Design review: an antibody Fv against a bacterial NifU family protein

The target is a bacterial NifU family protein.

Target sequence: MSIEDEKLFDEVKKVIEREIRPIIEADGGRIMLRKVDSGVVYVSLSGACAGCPGAVMTLRGGVERILKMRIKEVKAVKLA

Starting antibody, heavy chain variable domain (HC) then light chain variable domain (LC), each numbered sequentially from its first residue: VH: EVQLVESGGGLVQPGGSLRLSCAASGFSIWFYFIHWVRQAPGKGLEWVASIISVVDRTYYADSVKGRFTISADTSKNTAYLQMNSLRAEDTAVYYCARGLWFTGLDYWGQGTLVTVSS VL: DIQMTQSPSSLSASVGDRVTITCRASQSIGSALAWYQQKPGKAPKLLIYSASTLQSGVPSRFSGSRSGTDFTLTISSLQPEDFATYYCQQRYTLLLTFGQGTKVEIK

Backbone model:
């Protein structure tokens, strides 16, 4: 992981903890930051409803838009 | 406090149009699903349409596809249901509801009555 | 479309009775099912989500369970305020569907 990826990981982690996790946890879900690779952020998303793939994929898109709004170096969010 | 308030219901002739509003407070509609669910007199609940503004996506029941359009104005924290080509079977109380990502529809408005009659 | 078949369509019970309502999905939906209570003239109220998780503020006499594609709402000891119609609803897809409802009447 490059120095740039390490810095981006830390920035992404802060936004996740401050702005995203509270929303997801109030909804009974979980988010975990897995890695950052060349502007691509890898997260795992899960919830109390383990069989809700439509909601999980849509939430991935929402996390992506939030991170891109806060951190211009974020290119995409993928599920890991 | 989370609240949803529907407005815009009324009496309309078949083939007419009506726009419903769902004013939200206590949360941002940008991050959550807003659903329209209707209930015909003496009948059960029927999902109509949904919007999730953060990803710019909308979803429609087959019974209303092509006739109804859901939209949102996040600066006013308000969702809308434009109903065109109305039919008698569209007569119902229309509720808007907030949908969470993993839970059910946890907050509902009071409903607004739409009557489609000659 | 995922169809939710709810039974019975209505029932009558006495205060203190154990009441069971079932809902069957037309395909596997995992635990992606919610239960709602609706009293006459009111909007529905979320009771249970993810098949078995109780919504905040819902009395503990309500419980939900899953066996495959069969889902059950149980009221362990029926109270007068539980007179209502109950709906199940799947959230496996973003094209939501409700069961047809179960009316519970208290004698």
């Amino acid at each position: 992981m490059s120095i740039e990826d390490e810095k981006l990981f830390d920035e992404v982690k802060k936004v996740i903890e401050r702005e995203i996790r509270p929303i997801i946890e109030a909804d009974g879900g979980r988010i975990m930051l897995r890695k950052v690779d060349s502007g691509v952020v890898y997260v795992s998303l899960s919830g109390a409803c383990a069989g809700c793939p439509g909601a999980v994929m849509t939430l991935r898109g929402g996390v992506e838009r939030i991170l891109k709004m806060r951190i211009k170096e974020v290119k995409a969010v993928k599920l890991a | 406090e989370v609240q949803l308030v529907e407005s815009g219901g009324g009496l309309v002739q078949p083939g007419g149009s009506l726009r419903l509003s769902c004013a939200a407070s206590g949360f941002s509609i940008w991050f959550y699903f807003i659903h329209w669910v209707r209930q015909a007199p003496g009948k059960g609940l029927e999902w109509v349409a949904s919007i999730i503004s953060v990803v710019d996506r909308t979803y429609y029941a087959d019974s209303v596809k092509g006739r109804f359009t859901i939209s949102a104005d996040t600066s006013k924290n308000t969702a809308y249901l434009q109903m065109n080509s109305l039919r008698a079977e569209d007569t119902a109380v229309y509720y808007c509801a907030r949908g969470l990502w993993f839970t059910g529809l946890d907050y509902w408005g009071q409903g607004t009555l739409v009557t489609v009659s000659s | 479309d995922i169809q939710m078949t709810q039974s019975p369509s209505s029932l009558s019970a006495s205060v203190g009775d154990r009441v069971t309502i079932t809902c069957r999905a037309s395909q596997s939906i995992g635990s992606a099912l919610a239960w709602y209570q609706q009293k006459p003239g009111k909007a529905p109220k979320l009771l249970i989500y993810s098949a078995s998780t109780l919504q905040s503020g819902v009395p503990s006499r309500f419980s939900g369970s899953r066996s495959g594609t069969d889902f059950t709402l149980t009221i362990s000891s029926l109270q007068p305020e539980d007179f209502a119609t109950y709906y199940c609803q799947q959230r496996y897809t973003l094209l939501l569907t409700f069961g047809q409802g179960t009316k519970v009447e208290i004698k």

Every structure and every change in binding described here was computed, and none has been confirmed by measurement.

Step 1 makes the mutation HC Val55Arg in CDR-H2, and it is predicted to be harmful. In the parent, Val55 is a small hydrophobic residue resting against target Gly61, on a helix. The model finds no settled position for the arginine that replaces it, so that contact is lost with nothing dependable in return. A likely reason is that a long, charged side chain is a poor substitute for a compact greasy one beside a glycine. The parent keeps Val55.

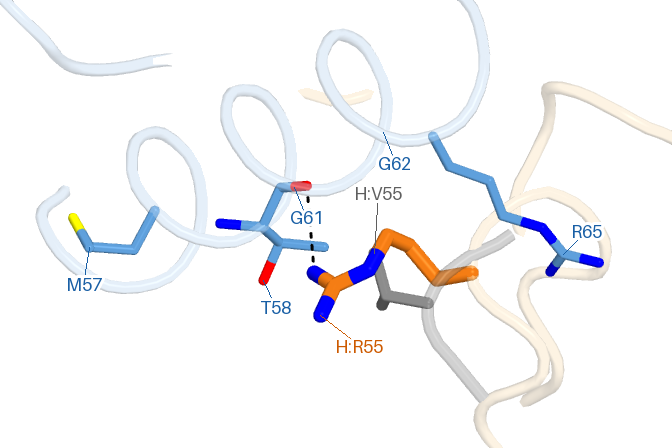
HC Val55Arg near target Gly61, Gly62 and Arg65, with the old side chain in gray, the new one in orange and the target's residues in blue. Only one of the repeated predictions is pictured each time, with dashes for its possible hydrogen bonds; some don't hold up in repeat predictions, and the text doesn't count them.

Step 2 makes the mutation LC Leu94Ile in CDR-L3, which underperforms the parent in silico. Leu94 packs against target Gly54, while Ile94 loses that contact and only grazes target Thr58. Nearby, the side chain of LC Ser50 also gives up its hydrogen bond to the backbone of target Cys49. Leucine and isoleucine are equally greasy and equal in size, so the difference probably lies in shape: the branch sits closer to the backbone in isoleucine. Leu94 stays.

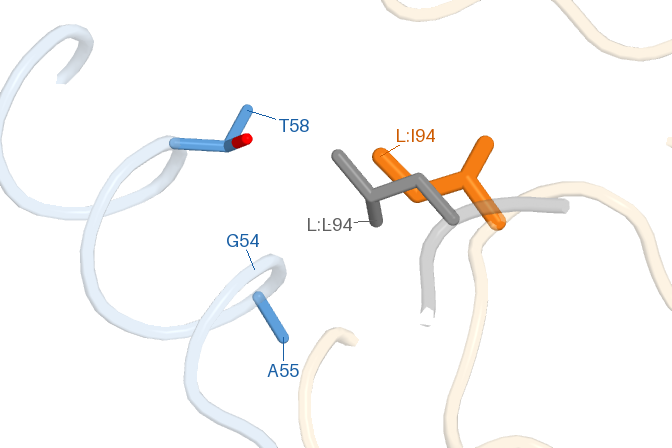
LC Leu94Ile beside target Gly54, Ala55 and Thr58.

Step 3 combines HC Tyr32His + HC Val54Ile, in CDR-H1 and CDR-H2, and the pair is predicted to boost binding. Tyr32 has only a marginal contact with target Ile23, and His32 makes no steady contact at this stage. Val54 packs on target Gly62 and Arg65 and hydrogen-bonds to Arg65 through its backbone; Ile54 keeps all of that and reaches target Ile66 as well. The extra hydrophobic contact may help, but the two mutations arrive together and neither can be credited alone. Both are carried forward into the new parent.

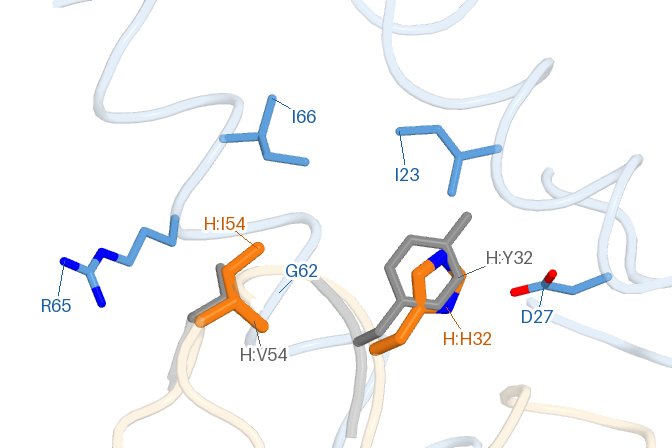
HC Tyr32His and HC Val54Ile near target Ile23, Asp27, Gly62, Arg65 and Ile66.

Step 4 makes the mutation HC Leu100Ser in CDR-H3, and the result is expected to be a stronger binder than the parent. Leu100 packs its greasy side chain on target Asp27, a helix residue with a negative charge. Ser100 instead hydrogen-bonds through its side chain to the backbone of Asp27. Around it, HC His32 now hydrogen-bonds to Asp27, HC Arg98 forms a salt bridge with it, and HC Trp101 packs on target Ala55. The plausible reading is that a small polar residue suits the surroundings of an acid better than a hydrophobic one. Ser100 joins the parent.

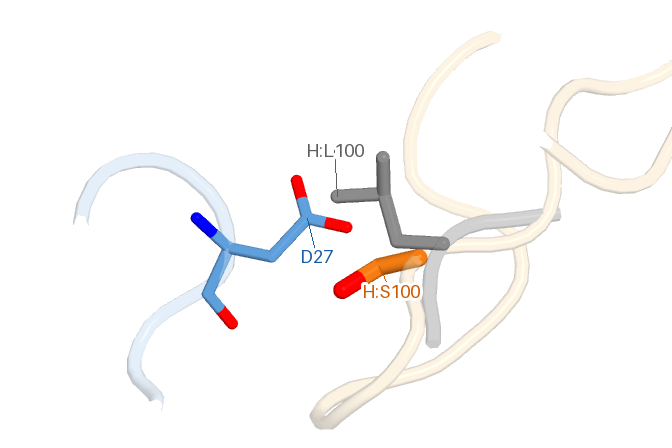
HC Leu100Ser facing target Asp27.

Step 5 makes the mutation LC Ser31Arg in CDR-L1, and it is predicted to be harmless, with no real change. Serine and arginine alike make only a slight contact with target Ala50, in a loop. Such a large change in size and charge having so little effect suggests that this position sits at the margin of the interface. The parent is unchanged.

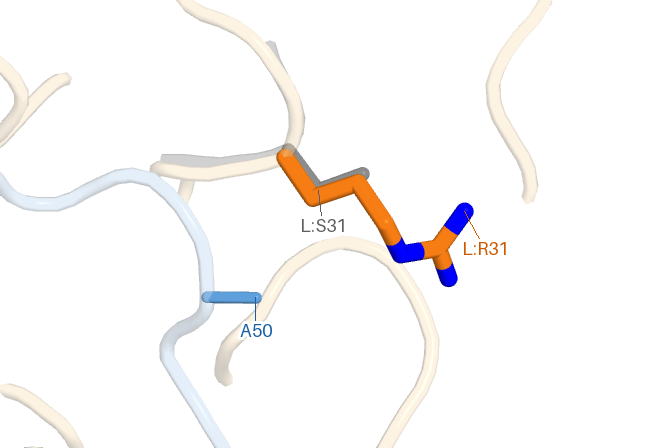
LC Ser31Arg near target Ala50.

Step 6 makes the mutation HC Ser100Tyr, and it is predicted to diminish binding severely. Tyr100 packs on target Ala26 and Asp27, but the serine's hydrogen bond to the Asp27 backbone goes, as do the Asp27 contacts of HC His32 and Arg98 and the packing of HC Phe33 on target Thr58. New backbone hydrogen bonds from HC Phe102 and Thr103 to Asp27 do not make up for this. Tyrosine is probably too bulky here. Ser100 stays.

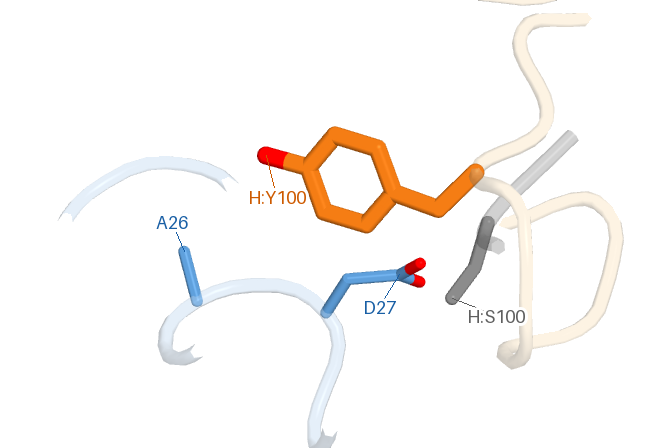
HC Ser100Tyr against target Ala26 and Asp27.

Step 7 makes the mutation HC Ile54Val, returning this position to its starting residue, and binding is predicted to be essentially unchanged. Val54 loses the contact with target Ile66 but keeps its packing on Gly62 and Arg65 and its backbone hydrogen bond to Arg65, while HC Phe31 picks up packing on Gly62. The extra bulk of isoleucine therefore seems to matter little in this parent, which hints that His32 may have contributed more to the gain in step 3. That remains a hint, because the parent has changed since then. Ile54 is retained.

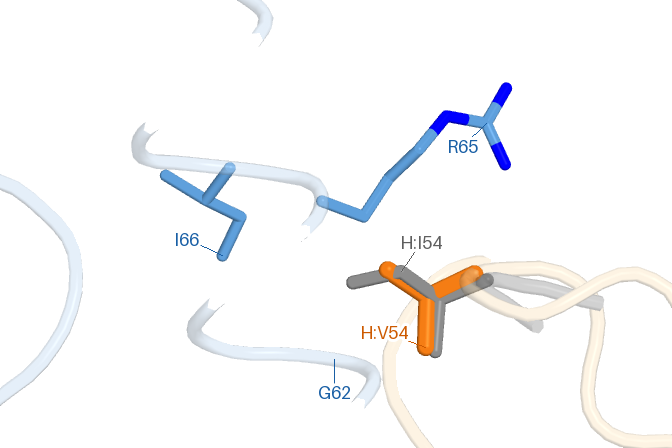
HC Ile54Val near target Gly62, Arg65 and Ile66.

Step 8 makes the mutation HC Asp56Glu in CDR-H2, again with a predicted effect close to nil. Asp56 forms a salt bridge with target Arg65, whereas Glu56, one carbon longer, has only a faint contact with it. The negative charge is preserved, which may be why the loss of the defined salt bridge costs so little. Asp56 stays.

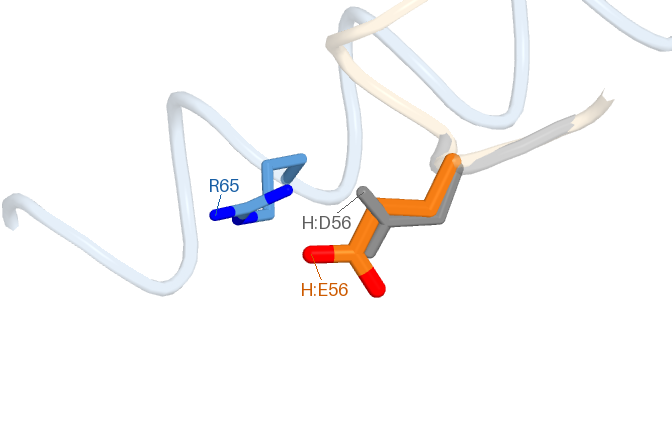
HC Asp56Glu near target Arg65.

Step 9 makes the mutation HC Trp101Leu in CDR-H3, and it is predicted to destabilize the complex strongly. Trp101 packs on target Asp27, Ala55, Thr58 and Leu59 and hydrogen-bonds to Asp27 through its backbone. Leu101 keeps the backbone bond but packs only on Leu59. The Asp27 contacts of HC His32 and Arg98 vanish too, though HC Ser53 gains a backbone hydrogen bond to target Arg65. The simplest inference is that leucine is too small to cover the surface that the broad tryptophan covers. Trp101 stays.

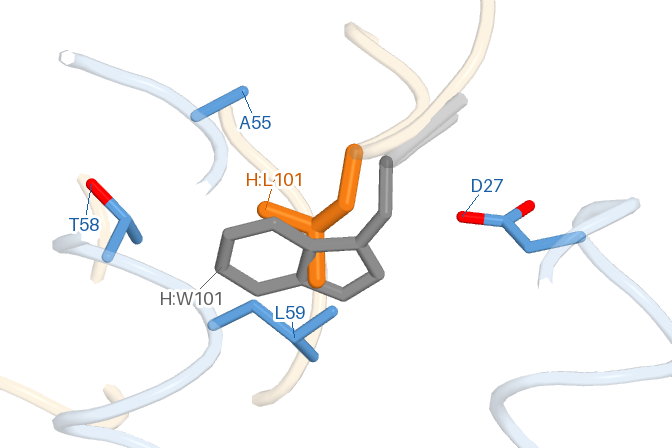
HC Trp101Leu over target Asp27, Ala55, Thr58 and Leu59.

Step 10 combines HC Ile54Val + HC Ser100Gly, and the double mutant is expected to be a weaker binder. Val54 behaves as it did in step 7, losing only Ile66. Gly100 has no side chain with which to hydrogen-bond to the Asp27 backbone and is left with a marginal contact. Since Ile54Val alone changed almost nothing, the harm most likely comes from Ser100Gly. The parent stands.

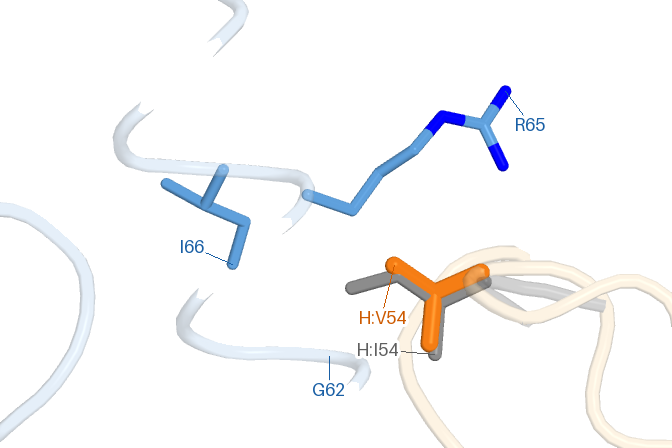
HC Ile54Val, one of the two mutations in this step, near target Gly62, Arg65 and Ile66.

Step 11 combines HC Phe33Tyr + LC Ser31Asn, in CDR-H1 and CDR-L1, and the pair underperforms in silico. Phe33 packs on target Thr58, and Tyr33 exchanges that packing for a hydrogen bond to the same residue. Asn31 loses the slight contact that Ser31 had with target Ala50. The contacts do not settle which mutation is at fault, although position 31 tolerated arginine in step 5. Neither is kept.

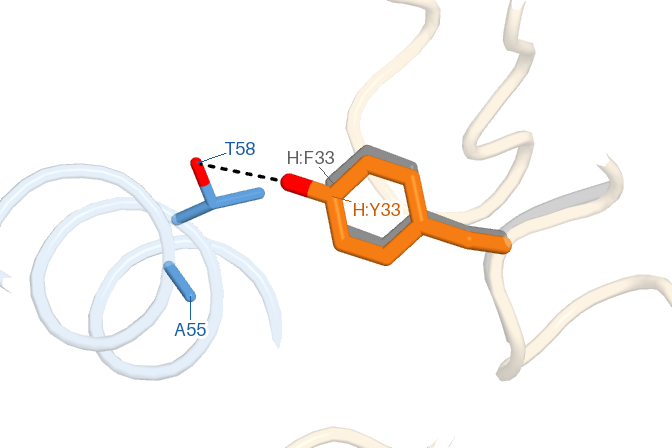
HC Phe33Tyr, one of the two mutations in this step, near target Ala55 and Thr58.

Step 12 combines HC Ser100Gly + LC Leu95Ser, and together they are predicted to be highly detrimental. Gly100 again loses the serine's hydrogen bond, and this time the Asp27 contacts of HC His32 and Arg98 and the packing of HC Trp101 on Ala55 disappear as well. LC position 95, in CDR-L3, has no steady target contact before or after. Step 10 points to Gly100 as part of the problem, but the contacts do not show what Leu95Ser adds. Both are dropped.

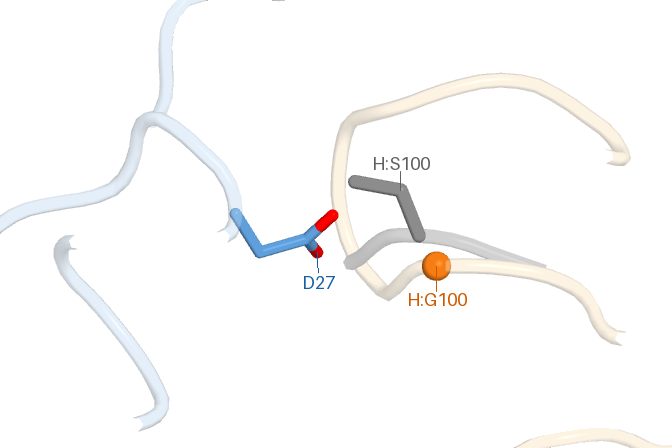
HC Ser100Gly, one of the two mutations in this step, near target Asp27.

Step 13 combines HC Phe102Trp + LC Leu94Gln, and the predicted loss of binding is large. Phe102, in CDR-H3, packs on target Ile24, Asp27, Gly28, Gly29, Ser46, Gly47 and Leu59 and shares a backbone-to-backbone hydrogen bond with Cys49. Trp102 keeps all that packing and adds Leu45, but the bond to Cys49 is gone. Gln94 still packs on Gly54 and gains a hydrogen bond to Thr58. The larger tryptophan may fit poorly, but the two mutations cannot be separated. The parent keeps Phe102 and Leu94.

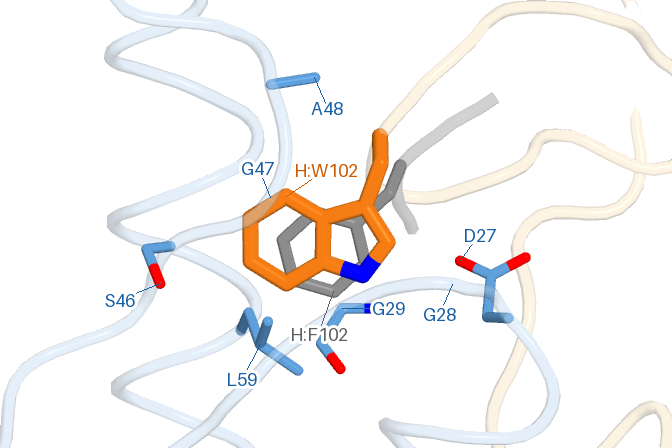
HC Phe102Trp, one of the two mutations in this step, among target Asp27, Gly28, Gly29, Ser46, Gly47, Ala48 and Leu59.

Step 14 combines HC Phe102Leu + LC Tyr49Asn, the second in the light chain framework, and this pair too is predicted to weaken binding greatly. Leu102 packs only on target Cys49, abandoning the rest of the phenylalanine's surface and its backbone bond. Asn49 loses the packing of Tyr49 on target Ala48. The Asp27 contacts of HC His32 and Arg98 are lost as well. Both mutations replace an aromatic residue with a smaller one, which probably leaves target surface uncovered, though their shares are unknown. Neither is kept.

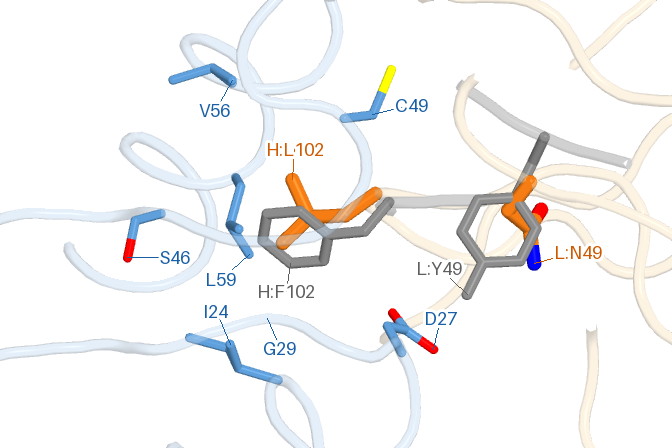
HC Phe102Leu and LC Tyr49Asn near target Ile24, Asp27, Gly29, Ser46, Cys49, Val56 and Leu59.

Step 15 combines HC Asp56Tyr + HC Trp101Tyr, and the pair comes out about level with the parent. Tyr56 replaces the salt bridge to target Arg65 with a hydrogen bond and packing. Tyr101 keeps its backbone bond to Asp27 and its packing on Thr58 and Leu59, but not the packing on Asp27 and Ala55. An aromatic residue at 101 may preserve what leucine could not, though Tyr56 could be compensating for a loss. The Asp27 contacts of HC His32 and Arg98 disappear here too, without a net penalty, so their loss alone does not explain the earlier failures. The parent remains as it was.

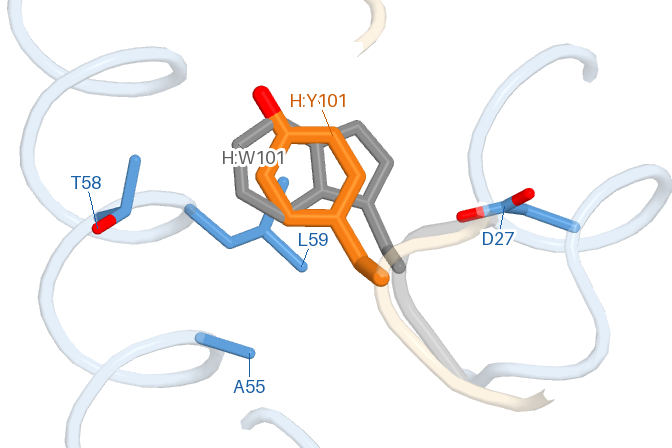
HC Trp101Tyr, one of the two mutations in this step, near target Asp27, Ala55, Thr58 and Leu59.

The best design overall is therefore the parent from step 4, carrying HC Tyr32His + HC Val54Ile + HC Leu100Ser. It is predicted to be a far stronger binder than the starting antibody.

Best design: VH: EVQLVESGGGLVQPGGSLRLSCAASGFSIWFHFIHWVRQAPGKGLEWVASIISIVDRTYYADSVKGRFTISADTSKNTAYLQMNSLRAEDTAVYYCARGSWFTGLDYWGQGTLVTVSS VL: DIQMTQSPSSLSASVGDRVTITCRASQSIGSALAWYQQKPGKAPKLLIYSASTLQSGVPSRFSGSRSGTDFTLTISSLQPEDFATYYCQQRYTLLLTFGQGTKVEIK

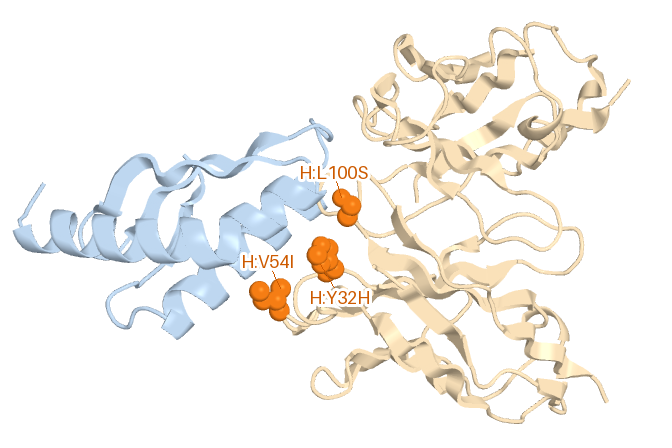
The whole complex, with the target in pale blue, the binder in pale orange and the side chains that differ from the start shown as orange spheres.

The predictions favor a binder that centers its heavy chain on target Asp27 and the neighboring helix surface. HC position 100 wants a small polar residue: serine is preferred to leucine and tyrosine, and probably to glycine. HC 101 needs a broad aromatic side chain, with tryptophan the safe choice, tyrosine possible and leucine poor. HC 102 is best left as phenylalanine, since both replacements came with large losses, though each had a partner mutation. Near target Arg65, HC 54 accepts valine or isoleucine, and HC 56 accepts either acid and perhaps tyrosine. HC 55 should stay small and hydrophobic, and arginine should be avoided there. On the light chain, Leu94 is worth keeping over isoleucine, and Tyr49 is prudent to keep, while position 31 tolerates arginine and offers little to gain. HC His32 belongs to the best design, but its own contribution has not been isolated.